The site on this YopX protein domain-containing protein from Flavobacteriales mixes aromatic and aliphatic side chains with acidic ones. An antibody Fv has to cover the greasy surface while compensating any carboxylate that it strips of water. All complexes here were predicted, and each effect on binding was read from computed interface scores, not measured.

Target: MTQWKFDSIIEEDKEHKIKGLNIWSHYWHCTDRKIEVRDPFEGQVYYFNEYEIDDGPEKVSFVAGEYANGKLGLYIKDELSGEKL

Starting Fv: VH: EVQLQESGPSLVKPSQTLSLTCSVTGDSITSGDWSWIRKFPGNKLEYMGYINKGGSTYYHPSLKSRISITRDTSKNQYYLQLNSVTTEDTATYYCARLPLDYWGQGTSVTVSS VL: DIVLTQSPATLSVTPGDSVSLSCRASQSDSLQRHWYQQKSHESPRLLIKYATFLVSGIPSRFSGSGSGTDFTLSINSVETEDFGMYFCQQGRKHPLTFGGGTKLEIK

Modelled complex:
């Protein structure tokens, strides 16, 4: 069981790290899964692609996509952050 | 600054193996994903494959039976081997870091008797 | 394979014109749409990554747009240094593929 939660707006001049990996330094392999997410502005529903970065023994996954306003959102799993007890 | 440079022969005979080297400076090859791309006469680009930071490879399905991409982390180099070449393999070969933000200058390879 | 169809094949313009280069994919819905410039005797240079992000150091007259299967590279007020080949590239599915290119040339 996992939930995808909003992490940040993706910006070219900022680091966006997932488990210590800067997404700009790695290729985003599309998994073809569409994930239902809500934007952080008015809660509008979008269906964005899941991506994987193939770096080491486990693949690091995230969800990203473009909102109607042209900004790109980044979503992560709680289990990918390693914050569950 | 990341820099890549291809090296290898400019002329290879049909049925031989094409071997190219990419020398990388400004970054460790264990910190990125490293690819080979070629450009045919007529401006067609083909993505050949890559080696990831962990050493695992992906190859274009049409090349899978005759391509090998390897690396030497102590020399900070990675390599292309393409077996059993034909004249259709004549192209300019590039090494590049994924997501293709840094490219080498390219090396022209002609396959001819 | 995802096929990328670029149009027009050649675009002849005068410096100062604004232009749009089209890339149409056989499948849609990926941020994995990238644009490259290649001038004569040079390596390809990444201009736009992940659909809309202008790469650091690329002039602001370049922009990427589009959604679904139709993507566009726009150049606002073409400069003489902009003439050359332009390629789109998809990263949604293996094998990764490039479009056939658009040649931007002086009228």

Numbering is sequential along each chain. Antibody residues are marked VH or VL, and unmarked residues belong to the target. Each step altered the reference, the best design up to that point.

## Step 1

VH D33F/VL G91I enlarged two residues at the margin of contact: VH Asp33 grazed Tyr27, and VL Gly91 grazed Tyr27 and Trp28. The variant underperformed in silico. It gave no reliable pose, so crowding around Tyr27 was only a possible explanation.

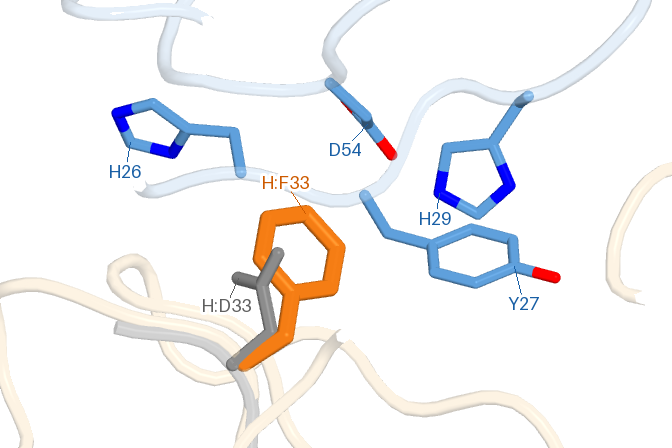
VH D33F overlaid on the reference pose near His26 and Tyr27, with the old side chain gray, the new one orange and target residues blue. In every panel, a dashed line is a polar contact in that particular model; the text counts only contacts that most of the models share.

## Step 2

In VH K53T/VL T52W, the CDR-H2 lysine had hydrogen-bonded to His26 and lain against Asp55, while the CDR-L2 threonine had hardly reached Glu66 and Leu72. The pair was predicted to be neutral and was not kept. VH Thr53 preserved the hydrogen bond, VL Trp52 leaned on Glu66, and the CDR-H1 backbone bonded to Ser25. Weaker packing by VL Leu31 and VL Arg92 may have offset these gains.

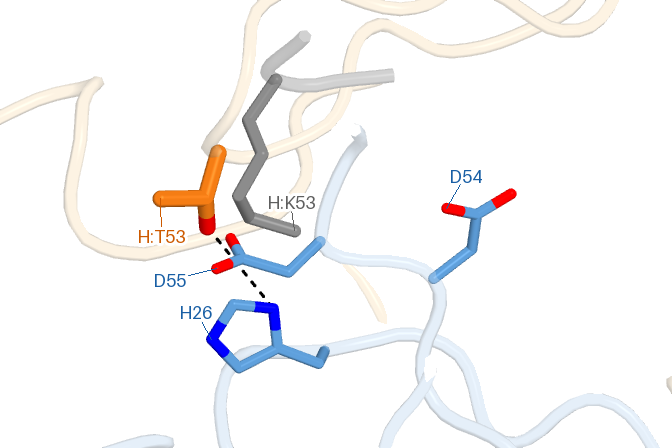
VH K53T beside His26, Asp54 and Asp55.

## Step 3

VL S30Y/T52A/K93F/L96F touched all three VL loops. VL Ser30 and VL Thr52 had been peripheral, VL Lys93 had formed a salt bridge with Asp32, and VL Leu96 had rested on Tyr27. The result was inferior by the score, with no dependable pose. Phenylalanine cannot pair with a carboxylate, but any of the four changes could have been responsible.

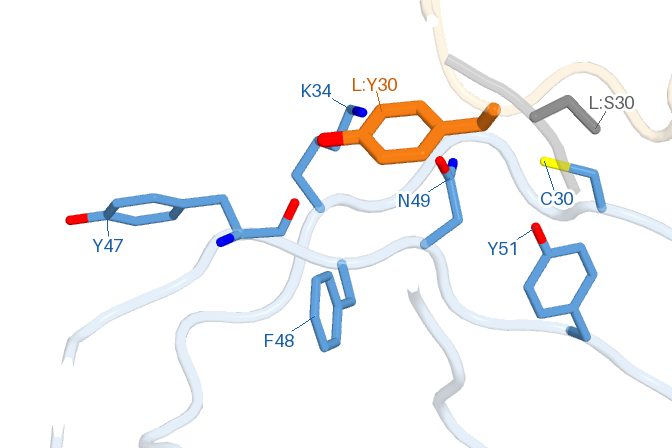
VL S30Y overlaid on the reference pose near Asn49 and Tyr51.

## Step 4

Next came VL L31I/T52K/G91S/R92Y. VL Leu31 had bonded to Tyr51 through its backbone and packed against Tyr51, Ala64, Gly65 and Leu72. VL Arg92 had covered Cys30 and paired with Asp32, while VL Thr52 and VL Gly91 had made little contact. The modelled interaction stayed about as strong, and the reference stood.

VL Ile31 largely withdrew, and VL Tyr92 reduced the salt bridge to a hydrogen bond. Probably in compensation, VL Lys52 paired with Glu66, bonded to the Gly70 backbone and lay on Leu72, while VL Ser91 met Tyr27.

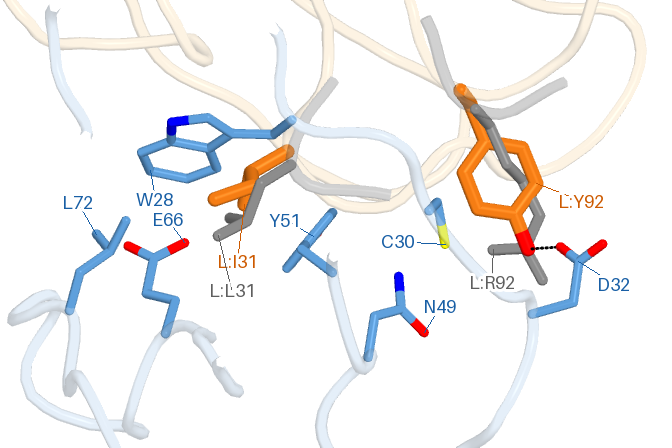
VL L31I/R92Y among Trp28, Cys30, Asp32 and Tyr51.

## Step 5

VL S56D/L96V replaced a serine just within reach of Glu12 and the CDR-L3 leucine lying on Tyr27. It was predicted to be deleterious, and its pose was uncertain. Repulsion from Glu12 and poorer coverage of Tyr27 were both plausible causes.

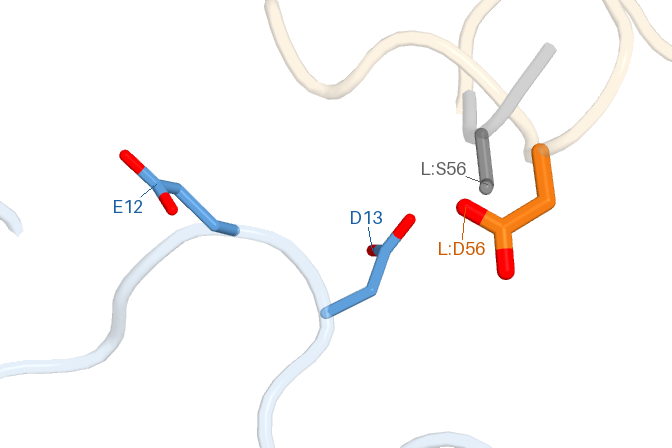
VL S56D near Glu12 and Asp13.

## Step 6

VH N52K was combined with VL Q32Y/K49F/Y50W. VH Asn52 had hydrogen-bonded to Asp54, and VL Gln32 to the Trp28 backbone. The framework residue VL Lys49 had paired with Glu12 and touched Trp24, and VL Tyr50 had spanned Trp24 and Trp28. The variant was level by the score and was set aside.

The hydrogen bonds and salt bridge disappeared, but the three new aromatics all packed against the target's tryptophans. Together with new contacts around Tyr27, this apparently balanced the polar losses.

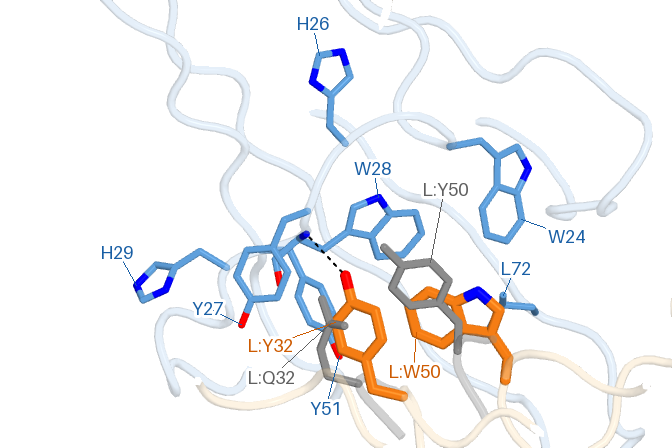
VL Y50W/Q32Y beside Trp24 and Trp28.

## Step 7

VH Y50V/VL Y50S shrank two tyrosines. The VH ring had packed on and hydrogen-bonded to His29, and the VL ring had lain against Trp24 and Trp28. The modelled interaction got weaker, and no trustworthy pose emerged. Small side chains presumably could not cover these rings, though the two losses were not separated.

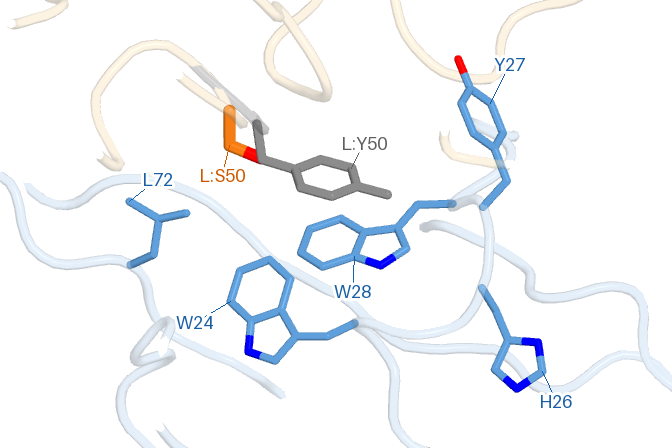
VL Y50S overlaid on the reference pose near Trp24 and Trp28.

## Step 8

VH K53Y/VL L54I changed the lysine contacting His26 and Asp55, along with a CDR-L2 leucine that only brushed Glu12. This design outperformed the reference in silico and replaced it.

VH Tyr53 packed against Leu21, His26, Ile53 and Asp54, while VL Ile54 remained peripheral. VH Asp33 gained a hydrogen bond to His26, and the CDR-H1 backbone bonded to Ser25. Those backbone bonds had also appeared in the neutral step 2, so a broad ring reaching nonpolar surface was the likelier explanation.

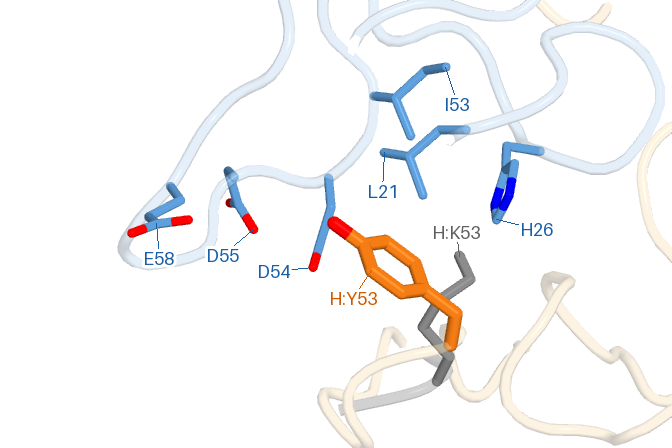
VH K53Y among Leu21, His26, Ile53 and Asp54.

## Step 9

VL Q32K/Y50W revisited the glutamine bonded to the Trp28 backbone and the tyrosine spanning both tryptophans, by now also hydrogen-bonded to Trp28. The prediction was neutral, leaving the reference in place. VL Lys32 retained the backbone bond and reached Tyr51, while VL Trp50 kept Trp24 but exchanged Trp28 for Phe62. The VH backbone bonds to Ser25 were lost, so contacts seemed to be redistributed without net gain.

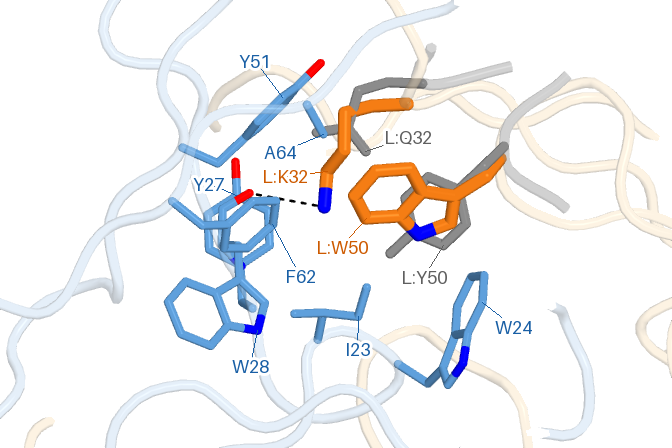
VL Y50W/Q32K near Trp24, Trp28, Tyr51 and Phe62.

## Step 10

VH D33H/L98P altered an aspartate that now bonded to His26 and the backbones of Ser25 and Tyr27, plus a CDR-H3 leucine resting on Tyr27. It underperformed heavily in silico and yielded no credible pose. Histidine may have disrupted the aspartate's bonds, or proline may have distorted the short loop.

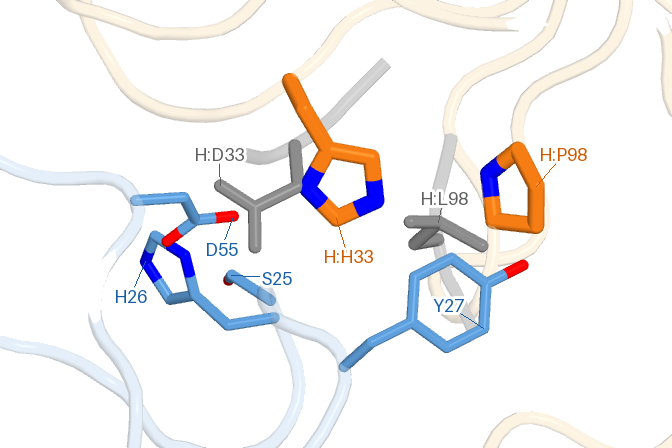
VH D33H/L98P near Ser25, His26 and Tyr27.

## Step 11

VH S31D/G32Y was joined with VL S30D/T52K. VH Ser31 had made a backbone bond to Ser25, but the other contacts were faint: VH Gly32 with Ser25 and His26, VL Ser30 with Asn49 and Tyr51, and VL Thr52 with Glu66 and Leu72. The set was predicted to be beneficial and became the reference.

VH Tyr32 packed on Ser25 and VL Asp30 bonded to Asn49, although VH Asp31 lost its bond and VH Leu98 left Tyr27. VL Lys52 again engaged Glu66, Gly70 and Leu72. Lysine's nonpolar stem and charged tip seemed well matched to that patch, but its contribution was never isolated.

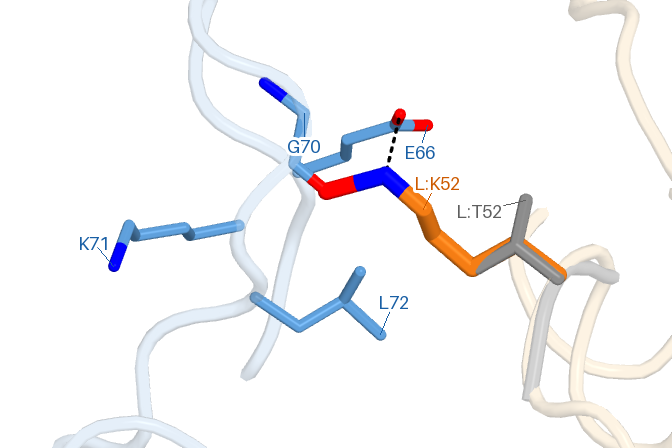
VL T52K beside Glu66, Gly70 and Leu72.

## Step 12

In VH G54S/VL H94R, the CDR-H2 glycine had scarcely met Asp55, and the CDR-L3 histidine had packed on Tyr27. The modelled interaction got stronger, and both changes were carried forward.

VH Ser54 hydrogen-bonded to the Asp55 backbone. VL Arg94 stayed on Tyr27 and added a salt bridge to Asp54, while VL Arg92 gained a backbone bond to Cys30 and VL Lys93 regained Asp32. Better pairing with this acidic region probably outweighed some lost VL packing.

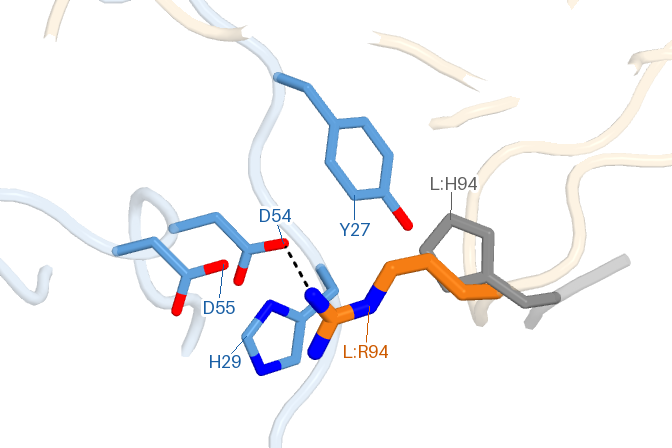
VL H94R near Tyr27, Asp54 and Asp55.

## Step 13

VH Y32L/Y53K with VL F53I/G91V exchanged three rings and a glycine. VH Tyr32 had covered Ser25, VH Tyr53 had covered Leu21 and His26, and VL Phe53 had contacted Ile10, Glu12, Trp24 and Leu72. VL Gly91 had made a backbone bond to Tyr27. The variant was far inferior by the score and could not be placed reliably. Lost aromatic packing may have contributed, as may branching at VL 91, a feature shared with step 1.

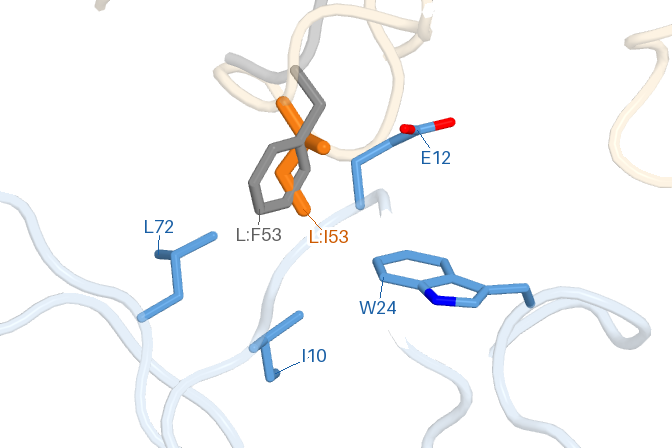
VL F53I among Ile10, Glu12, Trp24 and Leu72.

## Step 14

VH D31M/S56D replaced an aspartate at the fringe of Ser25 and His26 and a serine bonded to the Asp55 backbone. It was predicted to be deleterious. VH Met31 found no new partner, and VH Asp56 lost the bond, only skimming Gly56. A carboxylate in place of a hydroxyl probably suited this acidic loop poorly.

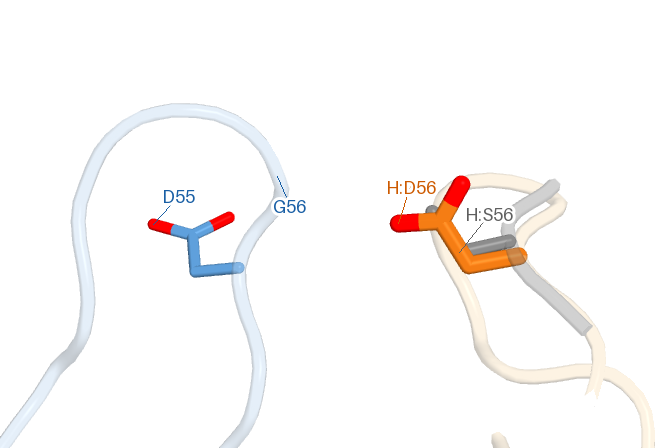
VH S56D beside Asp55 and Gly56.

## Step 15

VH Y32I/VL L31Y changed the tyrosine on Ser25 and the leucine nestled among Trp28, Tyr51 and Ala64. The modelled interaction became much weaker. VH Ile32 still packed on Ser25, but VL Tyr31 lost the leucine's contacts, including its backbone bond to Tyr51, and only grazed Glu66. The ring likely did not fit this recess.

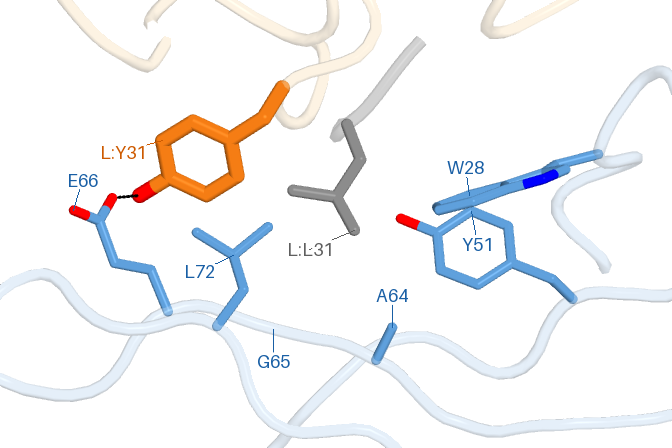
VL L31Y near Trp28, Tyr51, Ala64 and Glu66.

## Step 16

VL L31I/R92Y repeated half of step 4, changing the same recessed leucine and the arginine that engaged Cys30 and Asp32. It underperformed by a wide margin in silico. VL Ile31 packed on Trp28 and Leu72 but lost Tyr51 and Ala64, and VL Tyr92 kept only its packing on Cys30. In step 4, the newly added VL Lys52 may have masked similar costs, whereas here the reference already had it.

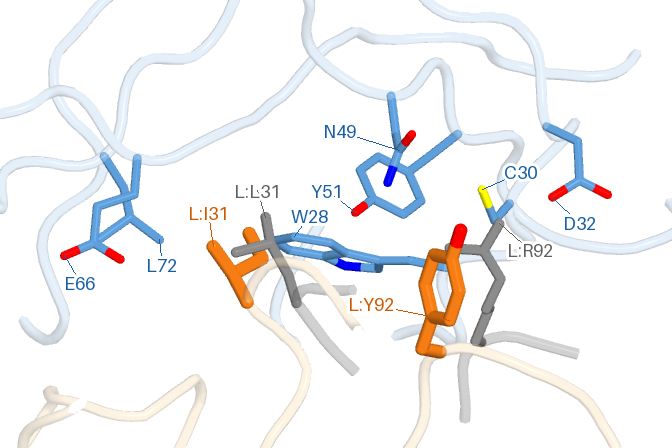
VL L31I/R92Y near Trp28, Cys30, Asp32 and Tyr51.

## What the target wants

The best design came from step 12 and carried VH S31D/G32Y/K53Y/G54S and VL S30D/T52K/L54I/H94R. It was far superior to the start by the score, with moderate confidence in its predicted interface.

Final Fv: VH: EVQLQESGPSLVKPSQTLSLTCSVTGDSITDYDWSWIRKFPGNKLEYMGYINYSGSTYYHPSLKSRISITRDTSKNQYYLQLNSVTTEDTATYYCARLPLDYWGQGTSVTVSS VL: DIVLTQSPATLSVTPGDSVSLSCRASQSDDLQRHWYQQKSHESPRLLIKYAKFIVSGIPSRFSGSGSGTDFTLSINSVETEDFGMYFCQQGRKRPLTFGGGTKLEIK

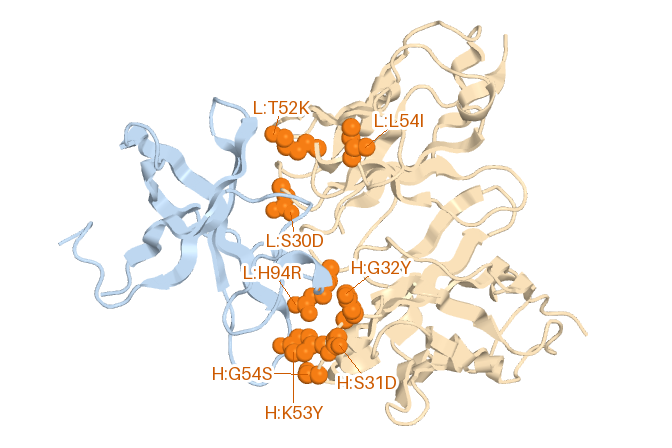
The final complex, with the target pale blue, the Fv pale orange and side chains that differ from the start as orange spheres.

Every step combined changes, so preferences at single positions remained inferences. The predictions favored aromatic cover for the exposed rings and nonpolar patches: VH Tyr53 on Leu21 and His26, tyrosine or tryptophan at VL 50 against Trp24, and VL Phe53 near Ile10 and Leu72. Leucine suited VL 31 beside Tyr51 and VL 96 on Tyr27.

They also favored long basic side chains at the carboxylates, with VL Lys52 at Glu66, VL Arg92 and VL Lys93 at Asp32, and VL Arg94 at Asp54. The VL Lys49 bridge to Glu12 appeared more exchangeable. Small polar residues completed the interface, with VH Asp33 at His26 and serines at VH 54 and VH 56 along the Asp55 backbone.

The features to avoid, going by the disfavored variants, were acids facing Glu12 or Asp55, rings at VH 33 or VL 31, branched side chains at VL 91, and smaller replacements for the interface aromatics.